# Recognizing a Helical Face of Prp: A Minibinder Case Study

The target is Prp, the ribosomal processing cysteine protease of a Clostridiales bacterium; the chain shown may be one domain of it. The binder is an 81-residue minibinder built from four helices.

Target sequence: MTKIKIFKNCDNIVGVECSGHTGYSNLGNDILCASLSSIVQACYLGLTRVLNIDAKLKRLDDDGYIKFELPKNIDETKLNQSQILFETLVESIKDLCKGYSKYISMEVIE
Starting binder sequence: GFSFFDEEFVYEDLKRLGRAFRADGKDISEELIKNADTPEGMLELYKVLIKYAKPFSKALEITLKIQEALVEEEIRRRRQQ

In silico complex, binder last:
Amino acid sequence: MTKIKIFKNCDNIVGVECSGHTGYSNLGNDILCASLSSIVQACYLGLTRVLNIDAKLKRLDDDGYIKFELPKNIDETKLNQSQILFETLVESIKDLCKGYSKYISMEVIE
Amino acid sequence: GFSFFDEEFVYEDLKRLGRAFRADGKDISEELIKNADTPEGMLELYKVLIKYAKPFSKALEITLKIQEALVEEEIRRRRQQ
């Protein structure tokens, strides 16, 4: 099972962590795991390339681990813009998880 | 600055998605996956993966279309230099 944690601070999403493998198929051939990775990385790309936010990234590919978070000194405008990307990510994960709830869980951490 | 296409993990992650669809039985050549180490090669792989993502996941389909558009813009930008 992949566990997704959505980190919030004062009603804003400030980070995302994904850990573990889905267990849907064999490692390296798992379409659900690869699809989730693609969706999560698209959010990271939006933060870093589109919004130019210096989001901190940690990856451990062998463990199926990725985490990124907003910098603590982010200005209010970029913080508000980032929420569109994070909320889109949350809805995208919900869409992917339809019919796959045994393999992916998501929780909000405050 | 950061460039999406200067990061090795970007190309490898797309190839991994290609391999996962191929293992799921989709008609994707090994050559198409191997060639996704340039913006032009990535573009060709995105086009095929979007087709296969459509019946599988709307979220993935949309994600790949956005990434495809970014690759098209990068190719266009390089040609203007």

The site is mostly helical. On the target, I31, A34, I39, A42, L45, V50 and L96 offer greasy or small surfaces, while S35, S37, S38 and Q41 add polar groups. R49 and R59 bring positive charge, and D95 brings negative charge.

The starting binder meets this surface mainly with helices 1 and 4. From helix 1, F9 lies against the target's L57 and R59, D13 pairs with Q41 and R59, L17 covers A34, and F21 meets I31. F56, on helix 3, reaches I31 and L96. On helix 4, A59 sits by S92 and D95, L60 by S35, and E74 forms a salt bridge with R49.

The structures and the binding outcomes below are all computer estimates, and nothing here has been measured in a laboratory. Each design is compared with the baseline, the best design up to that point.

## R16->K with Q67->N

In this binder, R16->K with Q67->N is predicted not to alter binding appreciably, and the baseline stays. R16, on helix 1, sits near the target's R59, a like charge. K16 keeps the positive charge but makes only light contact with A34. On helix 4, Q67 lightly touches S38 and A42, and the shorter N67 keeps only the A42 contact. Both swaps preserve the general character of the side chain, which may be why so little changes.

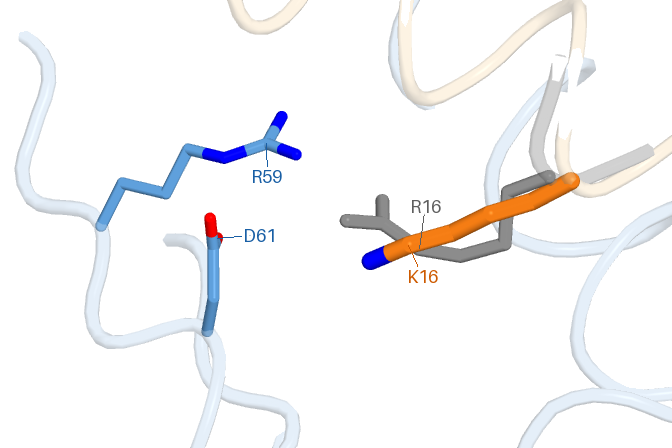
R16->K near the target's R59 and D61, with the old side chain in gray, the new one in orange and the target's residues in blue. Dashes in these pictures mark polar contacts in a single prediction; the discussion ignores those that don't recur across predictions.

## L17->D with Q67->V

Carrying L17->D and Q67->V, the binder forms an interaction with the target that is predicted to be far weaker than that of the baseline, which is kept. L17, on helix 1, rests against the target's A34, and Q67 lightly touches S38 and A42. The model cannot place the variant reliably, so its new contacts are unreadable. A plausible reason is that aspartate puts a charge where leucine offered a greasy surface, but Q67->V changes too, and the two effects cannot be separated.

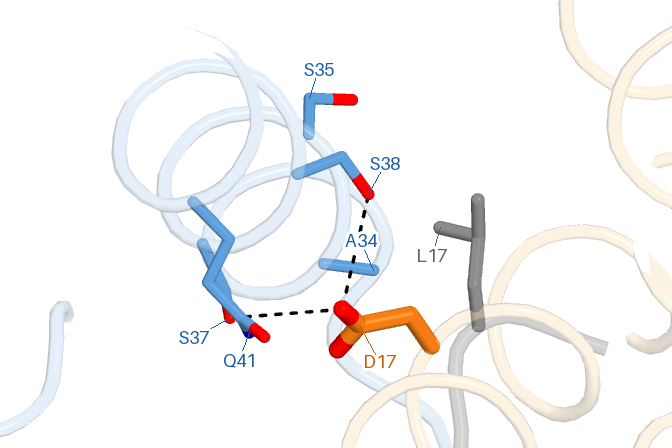
L17->D near the target's A34, S35, S37, S38 and Q41.

## F56->R with L70->F

Put simply, F56->R with L70->F makes this binder stick to the target less tightly, the model predicts, so the baseline stands. F56, on helix 3, lies against the target's I31 and L96; R56 keeps I31 but loses L96. On helix 4, L70 has no lasting contact, whereas F70 reaches L45 and V50. S57 also gains a hydrogen bond to D95. These gains do not offset the loss, perhaps because arginine is a poor substitute for an aromatic ring beside greasy residues.

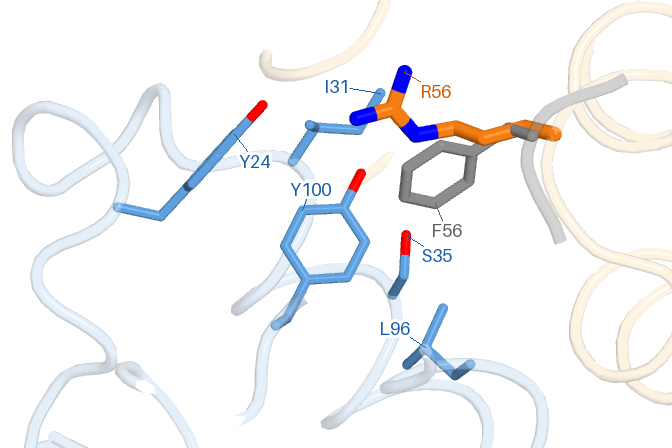
F56->R near the target's Y24, I31, S35, L96 and Y100.

## F9->H, L17->Y and D24->E

Here's my read on F9->H, L17->Y and D24->E: probably a large loss in predicted affinity, and the baseline is unchanged. All three positions are on helix 1. In the baseline, F9 covers the target's L57 and R59, L17 covers A34, and D24 lies by I31. The variant has no dependable predicted placement, so none of the replacements can be followed. Histidine and tyrosine are both more polar than the residues they replace, which may contribute, but the design does not show which mutation matters most.

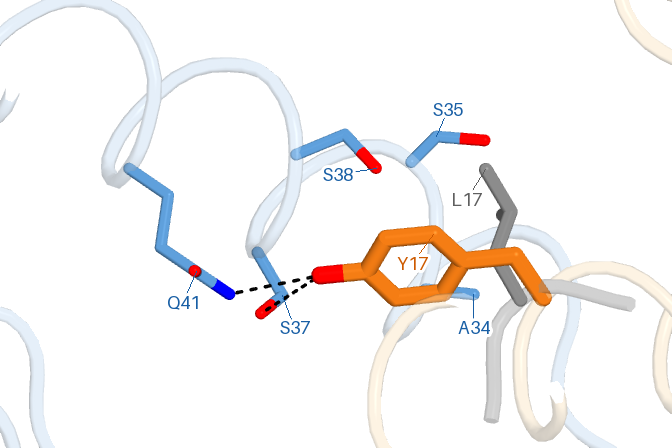
L17->Y near the target's A34, S35, S37, S38 and Q41.

## R19->Q with F56->I

From what the model says, R19->Q with F56->I likely diminishes binding, and the baseline holds. R19, on helix 1, brushes the target's N29, a contact Q19 loses. On helix 3, I56 still meets I31 but no longer L96. Elsewhere, R16 gains a salt bridge with D61, and the side chain of Q67 a hydrogen bond to the backbone of S38. Isoleucine is greasy but smaller than phenylalanine, so it may simply fill less of the space by L96.

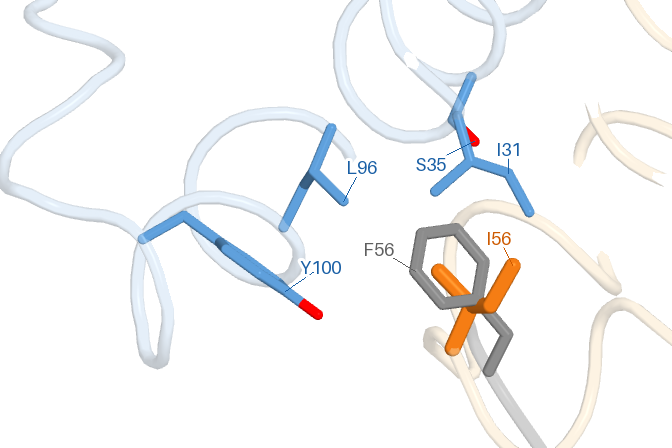
F56->I near the target's I31, S35, L96 and Y100.

## S3->V, D13->T and T63->A

In this binder, S3->V, D13->T and T63->A together are predicted to boost binding, and this design becomes the new baseline. On helix 1, D13 has a hydrogen bond to the target's Q41 and a salt bridge with R59. T13 gives up the salt bridge, keeps the hydrogen bond and adds contact with S37. V3, in the leading loop, touches nothing steadily, as S3 did, and A63 on helix 4 still rests against I39. F9 also gains I66, and Q67 gains hydrogen bonds to Q41 and the backbone of S38. Threonine, uncharged but still able to hydrogen-bond, may suit this polar patch, though the gain belongs to the trio.

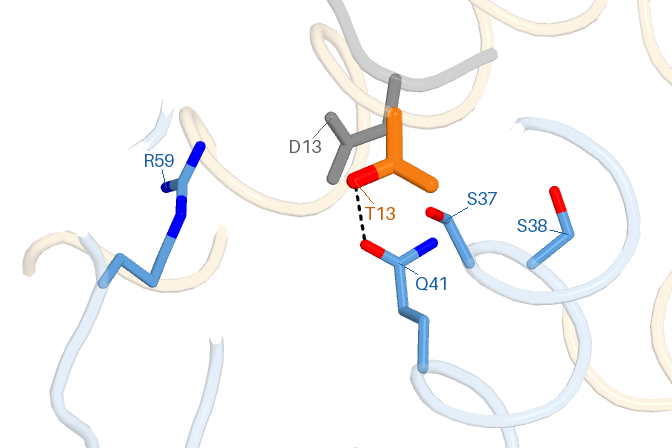
D13->T near the target's S37, S38, Q41 and R59.

## F9->V with L70->V

Carrying F9->V and L70->V, the binder forms an interaction with the target that is predicted to be weaker than that of the baseline, which remains in place. F9 now lies against the target's Q41, Y44, L57, R59 and I66, and V9 keeps only R59. On helix 4, L70 lightly touches L45, R49 and V50, while V70 retains only a slight contact with R49. Valine is smaller than either original residue, so lost coverage is a reasonable inference at both positions.

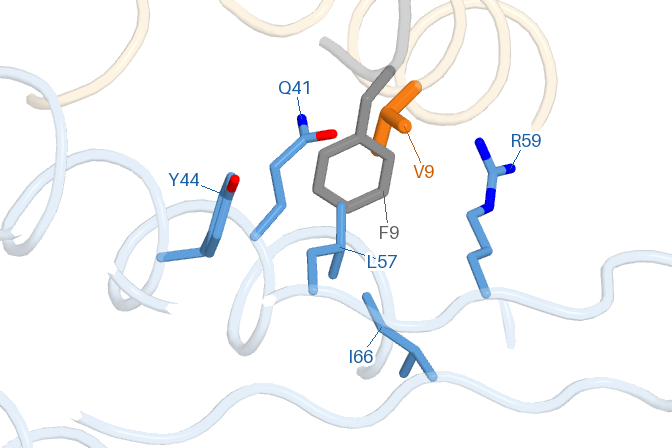
F9->V near the target's Q41, Y44, L57, R59 and I66.

## F9->W with L70->I

Put simply, F9->W with L70->I makes this binder stick to the target more tightly, according to the prediction, and the pair is carried forward as the new baseline. W9 keeps all five of the target residues that F9 covers and adds a hydrogen bond from its own backbone to Q41. I70 settles more firmly against L45, R49 and V50 than L70 did. Q67 loses its hydrogen bond to Q41. Tryptophan's larger aromatic surface may suit this broad patch, but I70 may share the credit.

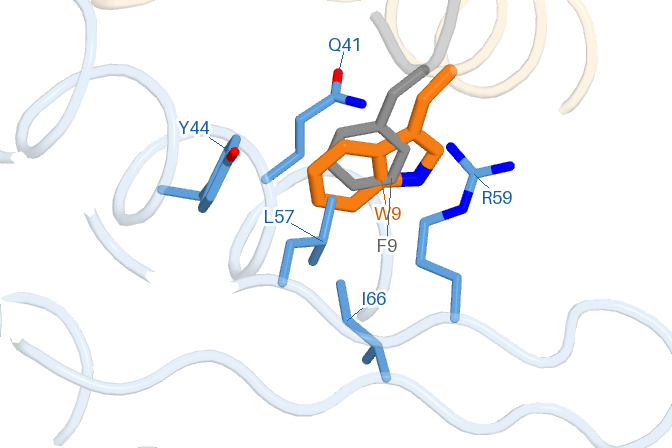
F9->W near the target's Q41, Y44, L57, R59 and I66.

## I66->V with Q67->N

Here's my read on I66->V with Q67->N: probably a gain in predicted affinity, and the pair joins the baseline. Both positions are on helix 4. I66 has no steady contact, and V66 just grazes the target's A42. N67 stays against A42 but loses the side-chain hydrogen bond that Q67 made to the backbone of S38. A lost hydrogen bond and one faint new touch do not explain an improvement, so the cause remains open.

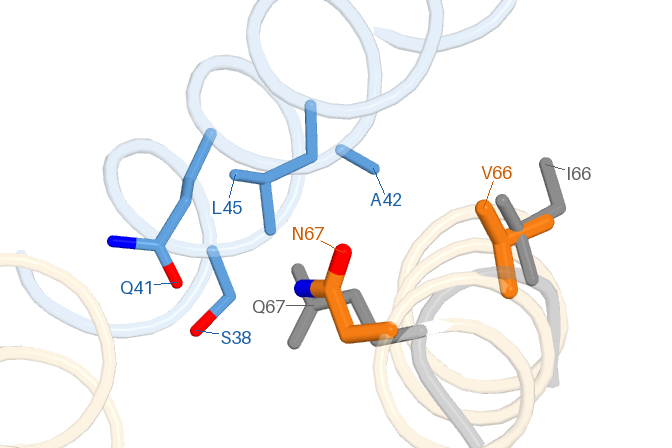
Q67->N and I66->V near the target's S38, Q41, A42 and L45.

## E7->S with F21->W

From what the model says, E7->S with F21->W likely diminishes binding, and the baseline stays. Both residues are on helix 1. Position 7 has no steady contact before or after. F21 rests against the target's I31, and so does W21. N67 even gains a side-chain hydrogen bond to the backbone of S38. The contacts therefore do not account for the loss. Tryptophan's extra bulk may fit less comfortably here, but that is only a guess.

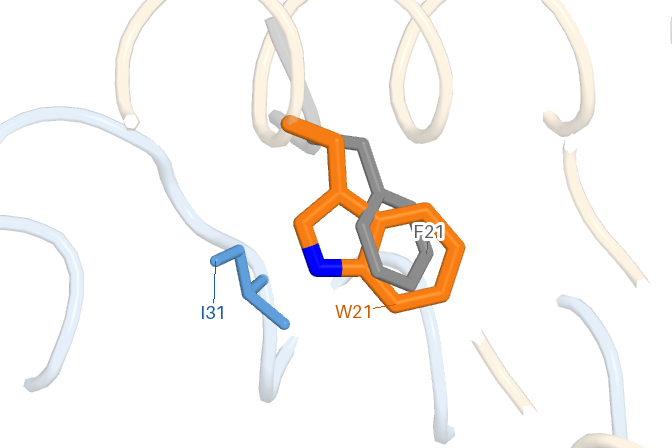
F21->W near the target's I31.

## A59->E with I70->P

In this binder, A59->E with I70->P is predicted to reduce binding severely, and the baseline is retained. Both positions are on helix 4. A59 sits against the target's S92 and D95, and I70 against L45, R49 and V50. The variant cannot be placed with confidence, so its contacts are unknown. Either mutation could be at fault: proline tends to disrupt helices, and glutamate brings a negative charge towards D95.

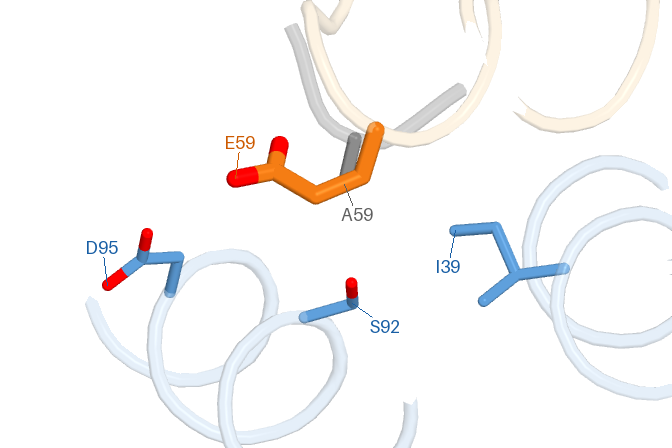
A59->E near the target's I39, S92 and D95.

## F4->E with R16->K

Carrying F4->E and R16->K, the binder forms an interaction with the target that is predicted to be stronger than that of the baseline, and it takes over as the new one. F4, in the leading loop, has no steady contact at this stage, while E4 lightly touches the target's R49. K16 keeps the same faint contacts with G28 and A34 as R16. Nearby, V3 now meets T48 and D54 and forms a hydrogen bond from its backbone to R49. Glutamate's negative charge may suit the surroundings of R49, though the pair was tested together.

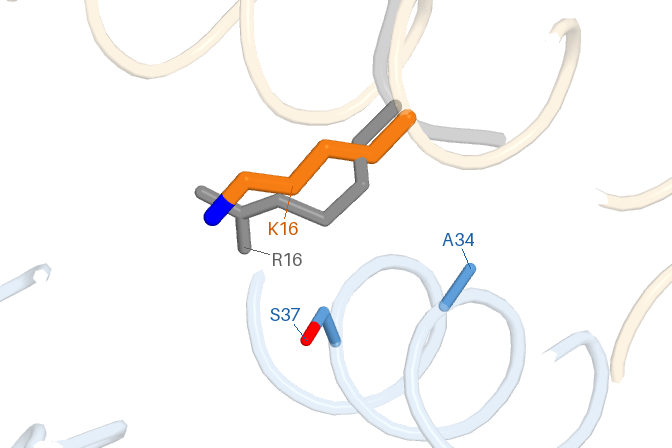
R16->K near the target's A34 and S37.

## L17->T with F56->L

Put simply, L17->T with F56->L makes this binder stick to the target far less tightly, the model predicts, so the baseline is kept. L17 covers the target's A34, and F56 covers I31 and L96. No reliable placement emerges for the variant. Both replacements offer less greasy surface than the originals, a plausible reason for the loss, but the two cannot be judged separately.

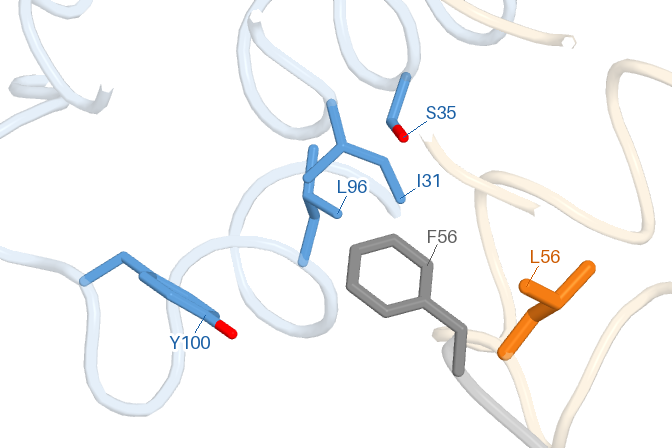
F56->L, laid onto the earlier design's pose, near the target's I31, S35, L96 and Y100.

## E4->L, L17->R and F21->P

Here's my read on E4->L, L17->R and F21->P: probably a large loss in predicted affinity, with the baseline unchanged. E4 touches the target's R49 lightly, L17 lies on A34, and F21 lies on I31. The model gives no trustworthy placement for the variant. Proline within helix 1 could disturb the whole helix, so the result says little about L17->R or E4->L individually.

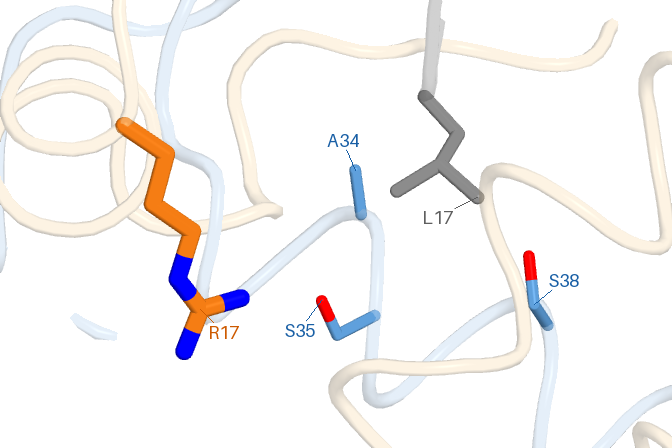
L17->R, laid onto the earlier design's pose, near the target's A34, S35 and S38.

## A20->Y with F56->M

From what the model says, A20->Y with F56->M likely diminishes binding by a wide margin, and the baseline stands. On helix 1, A20 meets the target's N29 and I31, while Y20 reaches D30, I31 and A34. On helix 3, M56 loses I31 and only grazes S35 and L96. V10 gains contact with Q41, but A23 loses N29 and I70 loses V50. The bulk of tyrosine may shift neighboring contacts, so more contact at one position need not help overall.

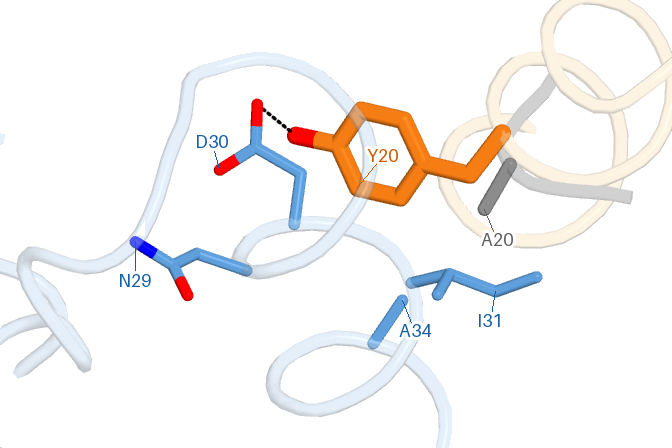
A20->Y near the target's N29, D30, I31 and A34.

## V3->S with N67->Q

In this binder, V3->S with N67->Q is predicted to reduce binding, and the baseline remains. V3 rests against the target's T48 and D54 and has its backbone hydrogen bond to R49; S3 keeps none of these. N67 and Q67 make the same contacts, with A42 and the backbone of S38. A20 also loses N29. The visible damage is at position 3, where serine offers less greasy surface than valine, although Q67 may still contribute.

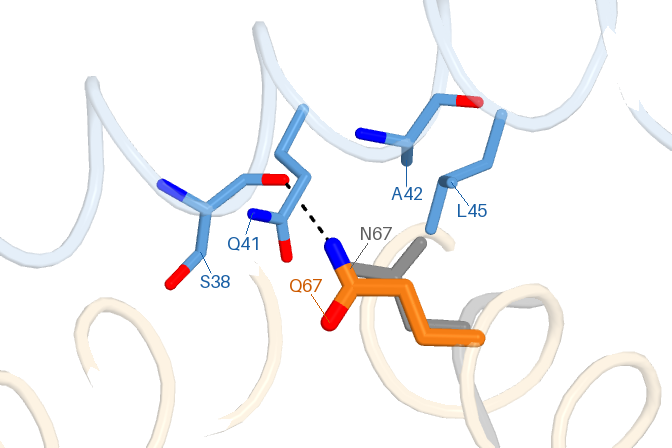
N67->Q near the target's S38, Q41, A42 and L45.

## L17->T, R19->K and A59->V

Carrying L17->T, R19->K and A59->V, the binder forms an interaction with the target that is predicted to be far weaker than that of the baseline, which stays. L17 covers the target's A34, R19 brushes G28 and N29, and A59 lies against S92 and D95 with a hydrogen bond from its backbone to D95. The variant has no dependable placement. Valine is bulkier than alanine and might crowd the contact at 59, but the three mutations cannot be untangled.

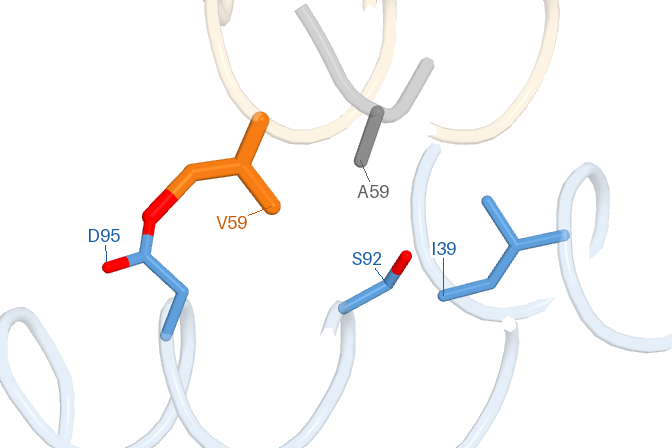
A59->V near the target's I39, S92 and D95.

## D6->Q with L60->K

Put simply, D6->Q with L60->K makes this binder stick to the target far less tightly, by the model's estimate, and the baseline holds. D6, in the leading loop, forms a salt bridge with the target's R59, and L60, on helix 4, rests against S35. The variant's placement is too uncertain to read. Glutamine carries no charge and cannot replace that salt bridge, one possible reason, but L60->K may matter as much.

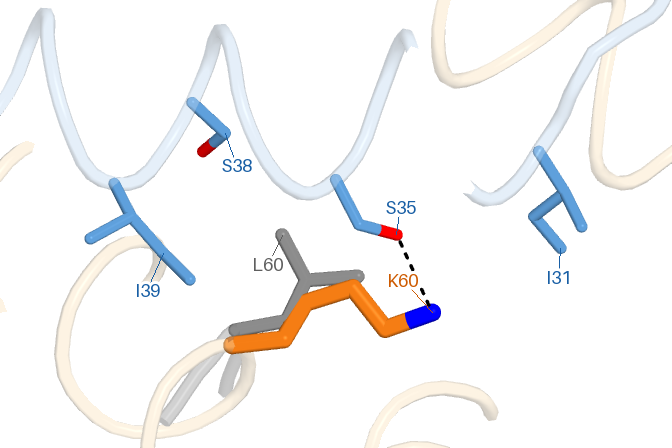
L60->K near the target's I31, S35, S38 and I39.

## L32->A with D37->R

Here's my read on L32->A with D37->R: probably a gain in predicted affinity, and the pair enters the baseline. Both positions are on helix 2, and neither touches the target before or after. Meanwhile F5 loses R49, A20 loses N29 and D24 loses I31. The contacts offer no explanation for the improvement; an effect within the binder itself is possible but not shown.

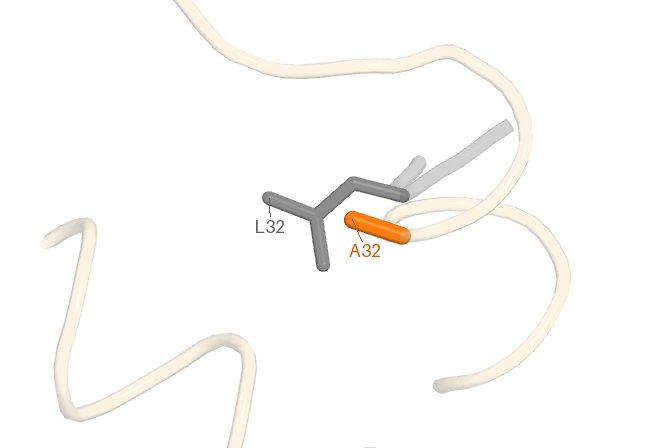
L32->A, with no target residue close enough to be drawn.

## The finished design

That last design is the overall best, and it is predicted to bind far better than the starting one.

Final binder sequence: GFVEFDEEWVYETLKKLGRAFRADGKDISEEAIKNARTPEGMLELYKVLIKYAKPFSKALEIALKVNEAIVEEEIRRRRQQ

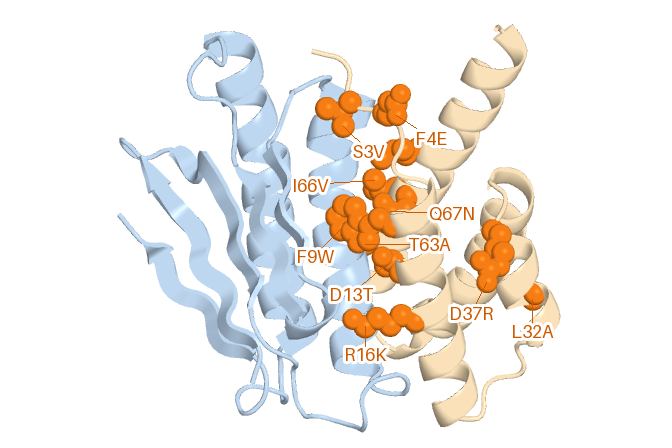
The whole final complex, with the target in pale blue, the binder in pale orange and the side chains that differ from the start as orange spheres.

## What this target wants from a binder

The predictions favor a broad aromatic at position 9, facing the target's Q41, Y44, L57, R59 and I66. Tryptophan does best there, while valine and histidine both appear in weaker designs. Position 17, against A34, favors leucine: aspartate, tyrosine, threonine and arginine all accompany large predicted losses, though never alone. Position 56 favors phenylalanine beside I31, since arginine, isoleucine, leucine and methionine all come with losses, again in company.

On helix 4, small alanine at 59 suits the surface by S92 and D95, and isoleucine at 70 suits L45, R49 and V50. On helix 1, threonine at 13 suits S37 and Q41, while phenylalanine at 21 looks safer than tryptophan against I31. In the leading loop, valine at 3 and glutamate at 4 are favored near R49, where E74 also supplies a salt bridge.

The predictions advise against polar or charged replacements at 17, added bulk at 20 or 59, and proline within the contacting helices. Most of these lessons come from mutations made together, so they are best treated as leads to be tested one at a time. The improvement that came with two helix 2 mutations far from the target is a reminder that contacts do not tell the whole story.